An arginine projects from a helix among acidic neighbours in the target, the DUF7344 domain-containing protein of Haladaptatus halobius. Both chains of an antibody Fv are modelled against this surface. All structures and binding outcomes here are computed predictions, and none has been measured.

Target: MDDKHLEPNDISIDTLITVLSNEHRRIILAYLLQENDPALLEELIDCIVREFQPDGEVRQNELRTFTALKLQHVHLPLMDDVGIIEYDTGLKTVEGMDAIELAKPYLEFVRQNNSK

Starting Fv: VH: QVQLQQPGAELVKPGASVKLSCKASGYTFTNSLMNWVKQRPGQGLEWIGNIYTSVGRPHYNEKFKNKATLTVDTSSSTAYMQLSSLTSDDSAVYYCANDYGALYYWGQGTLVTVSA VL: DIVMTQAAPSVPVTPGESVSISCRSSKSVDGFYGFSSVYWFLQRPGQSPQLLIYRISKRASGVPDRFSGSGSGTAFTLRISRVEAEDVGVYYCLQRDFKYVTFGAGTKLELK

Computed backbone of the complex, before any changes:
Amino acid sequence: MDDKHLEPNDISIDTLITVLSNEHRRIILAYLLQENDPALLEELIDCIVREFQPDGEVRQNELRTFTALKLQHVHLPLMDDVGIIEYDTGLKTVEGMDAIELAKPYLEFVRQNNSK
Amino acid sequence: QVQLQQPGAELVKPGASVKLSCKASGYTFTNSLMNWVKQRPGQGLEWIGNIYTSVGRPHYNEKFKNKATLTVDTSSSTAYMQLSSLTSDDSAVYYCANDYGALYYWGQGTLVTVSA
Amino acid sequence: DIVMTQAAPSVPVTPGESVSISCRSSKSVDGFYGFSSVYWFLQRPGQSPQLLIYRISKRASGVPDRFSGSGSGTAFTLRISRVEAEDVGVYYCLQRDFKYVTFGAGTKLELK
């Protein structure tokens, strides 16, 4: 068999490090690793907002709005492009792909070493 | 400033339904998860469910899934809870509370009295 | 199916004393990323509940520093130092587990 072997979830270490370099993307991966079902976009926004709750209530609304924009236009497209998640923009759902398991040991390491 | 406005009281007959409203102001209505909470006289707080206001997707406490129906009207920034087949056990104060990562803002509650 | 247990239904206190209110969860709280966490509320007579503590130990805006929260795993504590008359009411713990919420039965703080 001639055969280009195409692994749809085959992710290089450099790509994995790029995905893991942002805290919001780490939270998204940690969420999807614990909830085996596809997540609503709103569920992911929720868990990020809860992690970064500011002291002032006015800033809560701003945080949620900003988080929604970054997820929809930056983080989810990036993660979908590399094949670690599948982002359905029509249904506004996110599903972890098989490669998401590669992130687990790194998430545990980063969490243990995060000053926050 | 965030406010959640609820009617003060509703008097209803057994077997009927009632639709309780929670009108939000002072924030972007579609940026929050709206919670509903029951409190019978002299009793503790019970979580009924919540709704993602941007998409109208509810989640229920199993105890209330056949009693309560949560909806939203984004054009009026209003969340609704309909209670069906009312009995004396449904006589309670019903709160709405927005969820910016925590239940920061509560309505004043609507006292529902189920009386023949 | 989370159950939050507040074993003491009421606690009498003298103004100026310190008191601790306990809460246990049937499901462990790991605290990572806020997916599951514990919150404390005060409901004064005739009022809506008021958030005191979020994410186990963080005080909500405007809450005096005499309120503090602590705990991990399944056991959580609200401590009130130098209790004042305005602190009377019912204290509820709450666990959020993802989008689901469970209240404890409450602990009434009474001046004596």

Binder residues carry H: or L: for the heavy or light chain, numbered sequentially along each, and target residues have no prefix. The arginine, Arg50, forms a salt bridge with H:Asp99. The starting Fv is the first running best.

## Candidate 1

L:Asp97, in CDR-L3, has no steady target contact and changes to His. The substitution is predicted to be tolerated, with no clear gain. Histidine also makes no steady contact, which probably explains the indifference, although L:Tyr33 loses touch with Glu51. The starting design stays.

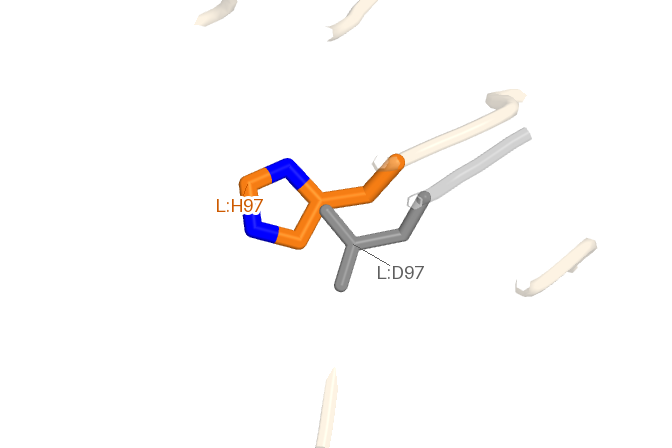
L:Asp97 to His, with the old side chain gray and the new one orange; target residues, blue in these views, are too distant to appear. These views use one predicted model apiece and draw its polar contacts as dashes; only those that persist from model to model count as bonds in the text.

## Candidate 2

H:Tyr100, resting against Gln60, becomes Arg, and H:Tyr104, with no steady contact, becomes Thr. L:Phe32, against Arg111, becomes Tyr, and L:Gly34, grazing Glu51, becomes Arg. Predicted affinity is far lower, and the set is dropped. No reliable complex emerges, so contacts cannot explain the loss.

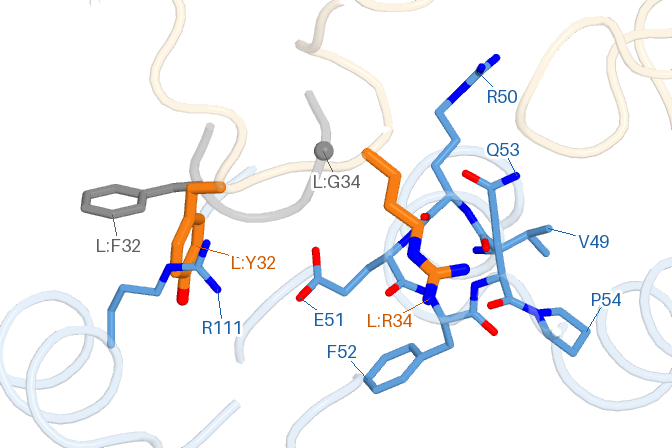
L:Phe32 to Tyr and L:Gly34 to Arg, overlaid on the earlier pose near Arg50, Glu51 and Arg111.

## Candidate 3

H:Tyr100 to Gly removes the CDR-H3 ring that lies against Gln60. This is predicted to be advantageous and gives a new running best. Glycine only brushes Val58, but H:Tyr27 now settles against that residue. Less bulk and a more flexible backbone may let the heavy chain fit this target loop more closely.

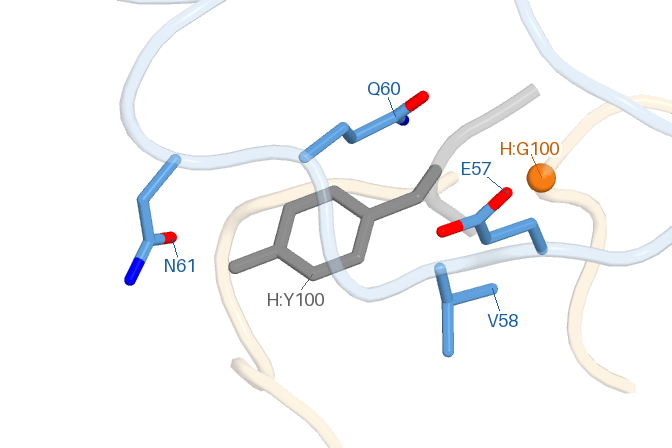
H:Tyr100 to Gly beside Val58, Gln60 and Asn61.

## Candidate 4

H:Thr28, lightly touching Asn61, becomes Ser, and L:Phe32, against Arg111, becomes His. Framework residue L:Tyr54, against Asp55, becomes Pro, and L:Phe98, against Tyr31, Gln34 and Glu35, becomes Leu. The combination is predicted to be damaging and is discarded.

The pose shifts. L:His32 keeps Arg111, and L:Leu98 keeps Tyr31 and Glu35, but H:Ser28 and L:Pro54 have no steady partner. New salt bridges to Asp46 and Asp55 apparently fail to offset lost aromatic packing, including that of H:Tyr27 on Val58.

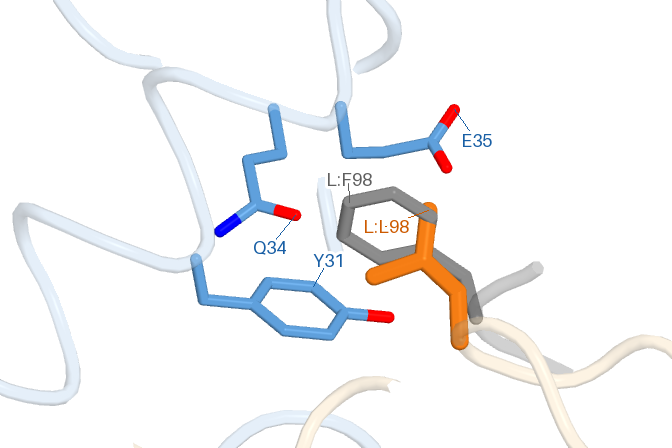
L:Phe98 to Leu beside Tyr31, Gln34 and Glu35.

## Candidate 5

H:Tyr27, against Val58, becomes Ile; H:Gly100, just reaching Val58, becomes Arg; and H:Tyr105, with no steady contact, becomes Gly. Predicted affinity is lower, so the running best stands. In a shifted pose, H:Ile27 meets Asn61 and H:Arg100 hydrogen-bonds to it, while other contacts with Asp55 and Gly56 disappear. Renewed bulk at H:100 may displace the target loop, though that substitution is not isolated.

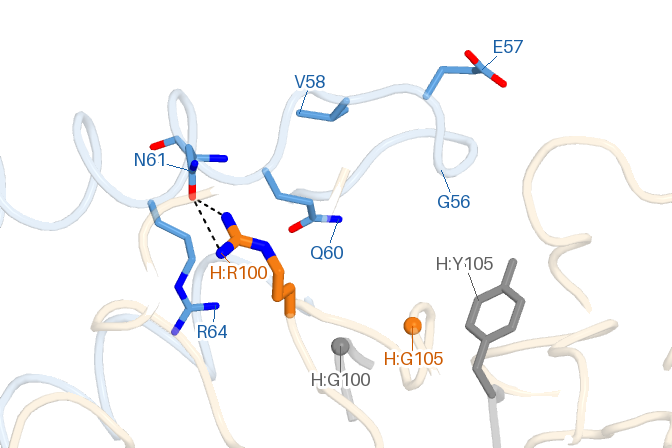
H:Gly100 to Arg and H:Tyr105 to Gly near Val58, Gln60 and Asn61.

## Candidate 6

H:Asn98, grazing Val58, becomes Val, and H:Tyr104, against Gly56, becomes Gln. L:Asp30, salt-bridged to Arg111, becomes Tyr. These changes are predicted to be damaging and are not kept. L:Tyr30 lies against Arg111 and hydrogen-bonds to it through the backbone, but cannot pair with its charge. That loss, or the sparser contacts of H:Val98 and H:Gln104, could be responsible.

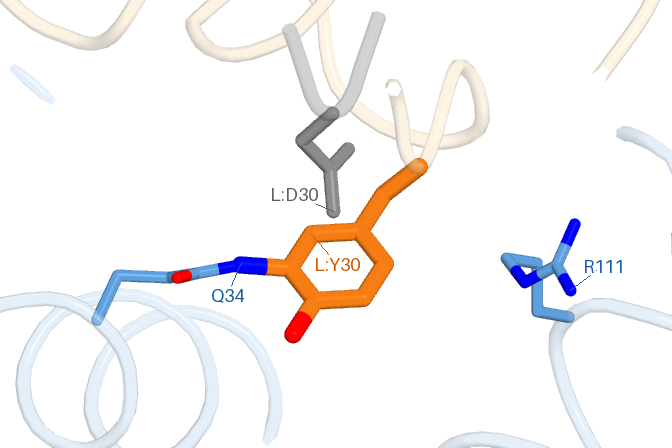
L:Asp30 to Tyr near Gln34 and Arg111.

## Candidate 7

H:Ala102, just touching Gly56, becomes Asn. L:Phe98, against Tyr31, Gln34 and Glu35, becomes Gly, and L:Lys99, salt-bridged to Glu43, becomes Arg. Predicted affinity is higher, and all three enter the running best.

L:Arg99 bridges Glu35 and Glu43 and hydrogen-bonds to the backbone of Pro38. Its broad guanidinium group suits such clustered acceptors, and L:Gly98, now making only slight contact, may give it room. H:Asn102 merely brushes Arg50. The individual contributions cannot be separated.

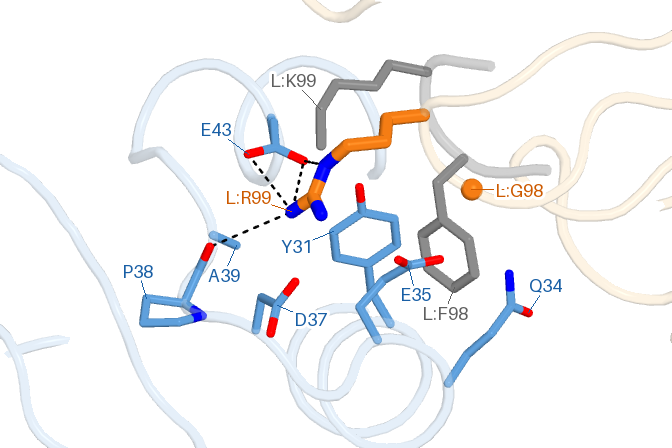
L:Lys99 to Arg and L:Phe98 to Gly beside Glu35, Pro38 and Glu43.

## Candidate 8

L:Tyr33, against Ala30, becomes Leu. L:Gly98, skimming Tyr31, Gln34 and Glu35, becomes Tyr, and L:Arg99, bonded to Glu35, Pro38 and Glu43, becomes Gly. The set is predicted to be severely damaging and is rejected. No dependable pose is found. Removing the arginine's bonds is a plausible cause, but the other substitutions may contribute.

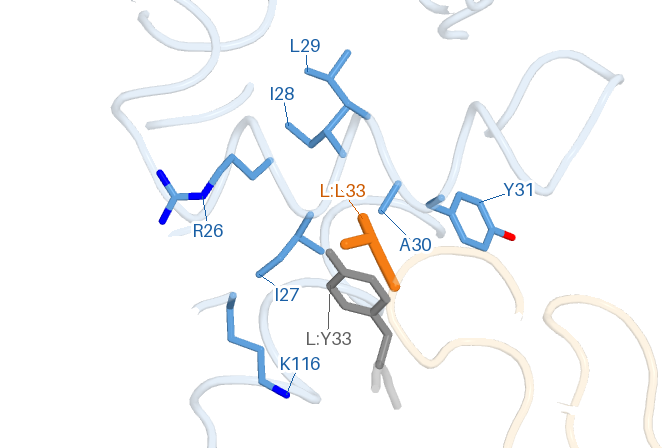
L:Tyr33 to Leu, overlaid on the earlier pose near Arg26, Ile27 and Ala30.

## Candidate 9

H:Ser54, hydrogen-bonded to Glu42, becomes Tyr, and L:Asp30, paired with Arg111, becomes Glu. L:Gly34, whose backbone bonds to Glu51, becomes Lys, and L:Ser61, grazing Glu57, becomes Tyr. Predicted affinity is much lower, leaving the running best unchanged. Every replacement is larger, so crowding is possible, but there is no trustworthy pose to show it.

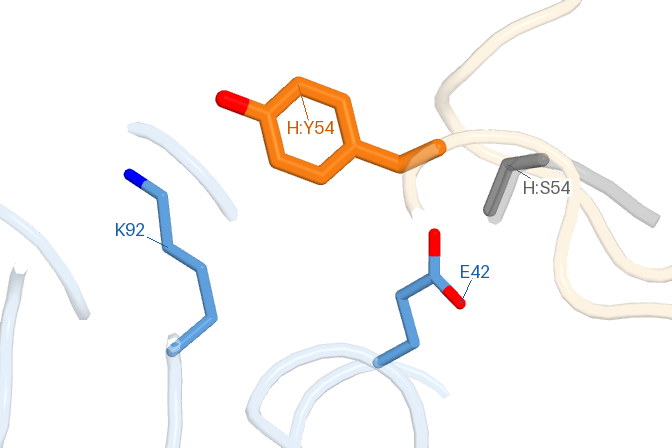
H:Ser54 to Tyr near Glu42 and Lys92.

## Candidate 10

H:Asn31, bonded to Asn61 and touching Arg64, becomes Gln. L:Phe32, against Arg111, Ser115 and Lys116, becomes Asp. L:Tyr39, brushing Arg50, becomes Trp, and L:Arg96, pressed against Arg50 despite their like charges, becomes Asp. Together they are predicted to be highly damaging, and none is retained. Placing acids near basic residues looks reasonable, yet no credible complex forms and the cause remains unresolved.

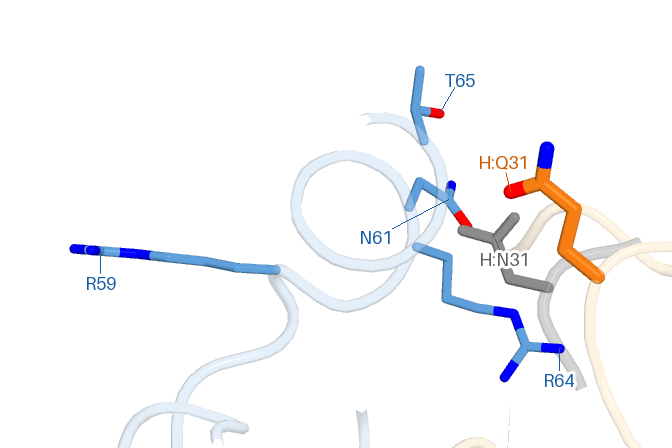
H:Asn31 to Gln near Arg59, Asn61 and Arg64.

## Candidate 11

H:Tyr104, against Gly56 and Glu57, becomes His. L:Phe35, against Ala30, Tyr31, Gln34 and Cys47, becomes Leu. L:Arg55, paired with Glu51 but close to the like-charged Lys116, becomes Asn. Predicted affinity is lower, and the set is put aside.

The pose moves, with L:Leu35 preserving most of the ring's contacts. H:His104 only grazes Gln53 and L:Asn55 only grazes Glu51, so the lost salt bridge and loop packing are the likelier costs.

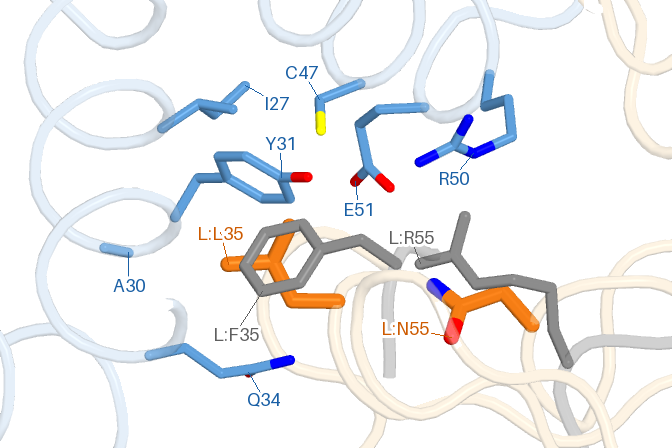
L:Phe35 to Leu and L:Arg55 to Asn near Ala30, Tyr31 and Glu51.

## Candidate 12

H:Tyr104, against Gly56 and Glu57, becomes Arg, and L:Asp30, paired with Arg111, becomes Ala. L:Arg99, bonded to Glu35, Pro38 and Glu43, becomes Glu. The result is predicted to be strongly damaging, and the running best holds.

In a shifted pose, L:Glu99 turns to Tyr31 and Arg50, probably repelled by the arginine's acidic partners. L:Ala30 touches Arg111 and Asn114 without a salt bridge, and H:Arg104 has no steady contact.

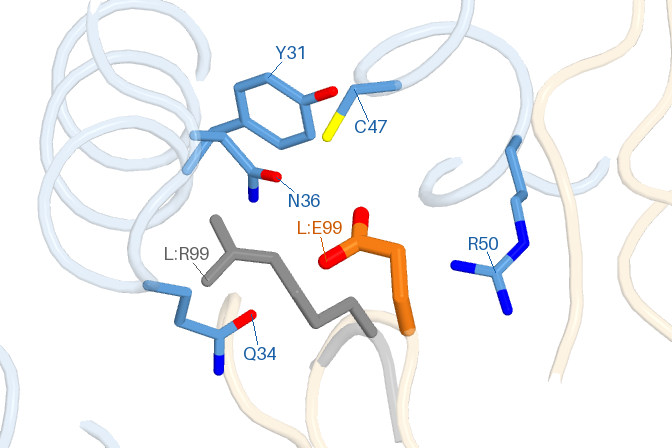
L:Arg99 to Glu near Tyr31 and Arg50, with the old binder overlaid on the new pose.

## Candidate 13

H:Ser54, bonded to Glu42, becomes Thr. L:Phe35, against Ala30, Tyr31, Gln34 and Cys47, becomes Gln, and L:Arg55, paired with Glu51, becomes Leu. Predicted affinity is lower, so these are dropped.

The binder shifts, bringing H:Thr54 to Lys92, L:Gln35 to Arg50 and Glu51, and L:Leu55 to Gln53. Polar glutamine may poorly suit the largely nonpolar patch around Ala30. The salt bridges to Glu51 and from H:Asp99 to Arg50 also vanish.

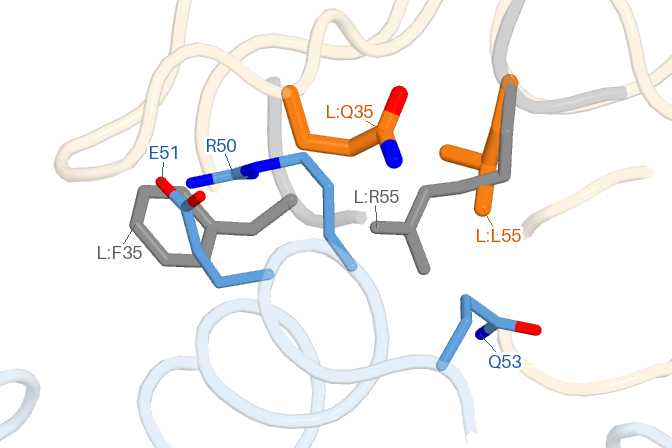
L:Phe35 to Gln and L:Arg55 to Leu near Arg50, Glu51 and Gln53, with the old binder overlaid on the new pose.

## Candidate 14

H:Gly101, whose backbone bonds to Arg50, becomes Ile, and L:Phe35, on the Ala30 patch, becomes Leu. L:Asp97, now bonded to Gln34 but near the like-charged Glu35, becomes His. L:Val101, with no steady contact, becomes Leu. The combination is predicted to be advantageous and becomes the running best.

H:Ile101 keeps the backbone bond and nestles among Val49, Arg50, Gln53, Gly56 and Arg59, plausibly burying surface that glycine leaves open. L:Leu35 stays on Ala30 and Tyr31, while L:Leu101 has no steady partner. L:His97 rests against Gln34 and may relieve repulsion from Glu35, though alone it made little difference in the starting design. No substitution can take sole credit.

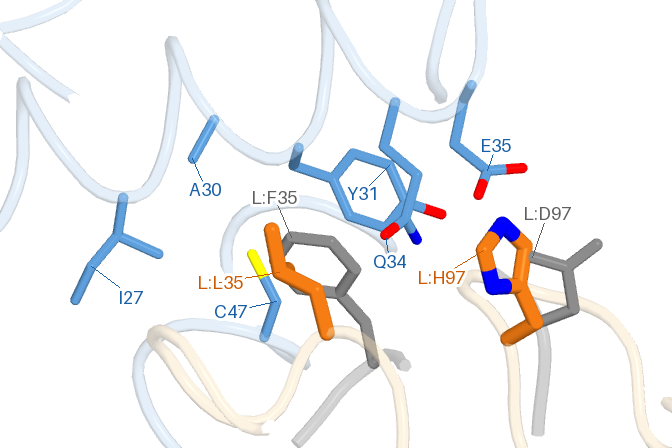
L:Phe35 to Leu and L:Asp97 to His near Ala30, Tyr31, Gln34 and Glu35.

## Candidate 15

H:Ser54 to Phe replaces the CDR-H2 residue that hydrogen-bonds to Glu42. This is predicted to be damaging, and serine stays. The ring only skims Glu42 and Lys92, and H:Thr28 and H:Asn31 lose their bonds to Asn61 despite new contacts elsewhere. The position seems to favor a compact hydroxyl side chain, consistent with the less direct evidence from Tyr and Thr.

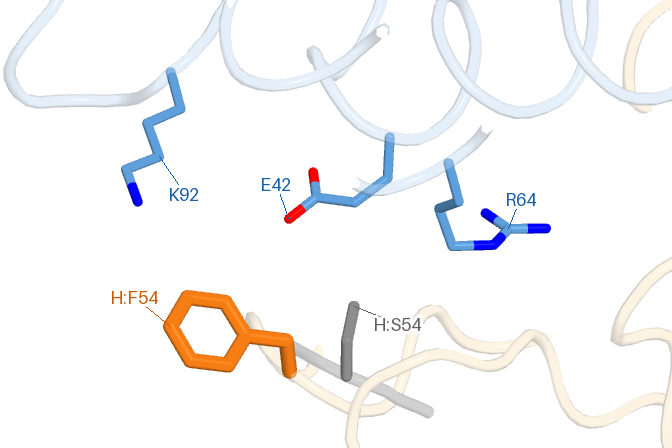
H:Ser54 to Phe near Glu42, Arg64 and Lys92.

## Candidate 16

H:Tyr52, against Leu40, Glu42, Glu43 and Asp46, becomes Phe. L:Phe32, against Leu107, Val110 and Arg111, becomes Tyr. L:Tyr33, against Glu23, Ile27 and Glu51 and bonded to Arg26, becomes Asn. Predicted affinity is far lower, and the set is discarded.

H:Phe52 keeps its acidic neighbours but loses Leu40. L:Asn33 offers only a backbone bond to Glu51, and L:Tyr32 moves into roughly the space the old tyrosine filled. One ring now serves where two did, and the uncovered patch at Leu107 and Val110 probably contributes to the loss.

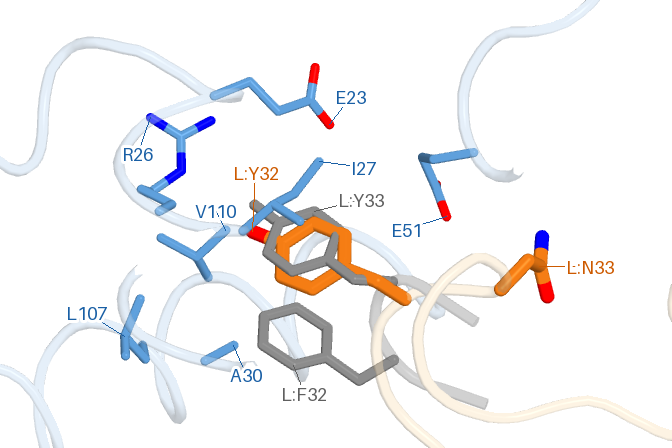
L:Phe32 to Tyr and L:Tyr33 to Asn near Arg26, Ile27, Leu107 and Val110.

## What the target wants

Candidate 14, which also carries the substitutions of candidates 3 and 7, is the best overall. Its modelled interface is confident, and its predicted affinity is far higher than that of the start.

Final Fv: VH: QVQLQQPGAELVKPGASVKLSCKASGYTFTNSLMNWVKQRPGQGLEWIGNIYTSVGRPHYNEKFKNKATLTVDTSSSTAYMQLSSLTSDDSAVYYCANDGINLYYWGQGTLVTVSA VL: DIVMTQAAPSVPVTPGESVSISCRSSKSVDGFYGLSSVYWFLQRPGQSPQLLIYRISKRASGVPDRFSGSGSGTAFTLRISRVEAEDVGVYYCLQRHGRYLTFGAGTKLELK

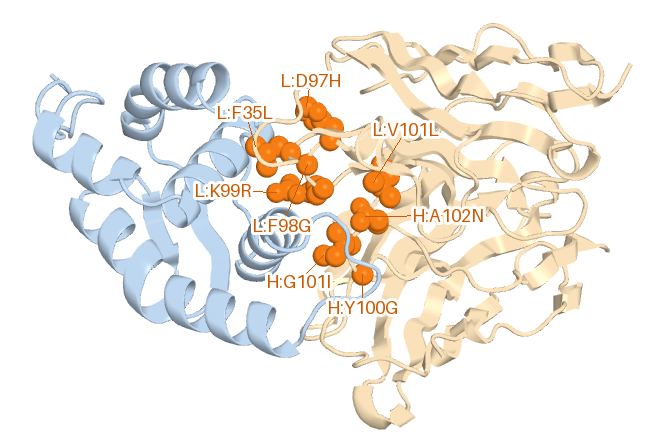
The final complex, with the target pale blue, the binder pale orange and side chains that differ from the start as orange spheres.

The predictions favor a CDR-H3 with an acid at H:99 for Arg50, glycine at H:100 and a branched hydrophobic residue at H:101 beside Val49. Around it, H:Thr28 and H:Asn31 bond to Asn61, H:Tyr104 lies against Glu57, H:Tyr52 covers Leu40 and the adjacent acids, and H:Ser54 bonds to Glu42.

On the light chain, they favor aromatic rings at L:32 and L:33 and a hydrophobic residue at L:35, covering the helical surfaces around Leu107, Ile27 and Ala30. Charges are best matched locally: L:Asp30 to Arg111, L:Arg55 to Glu51, and L:Arg99, next to a small L:Gly98, to Glu43 and Asp37 in the final model.

The predictions disfavor bulk at H:54 and H:100, loss of those salt bridges, and small or polar replacements for the CDR-L1 rings. Only the preferences at H:54 and H:100 rest on single substitutions, and the others are inferred from combined changes and modelled contacts.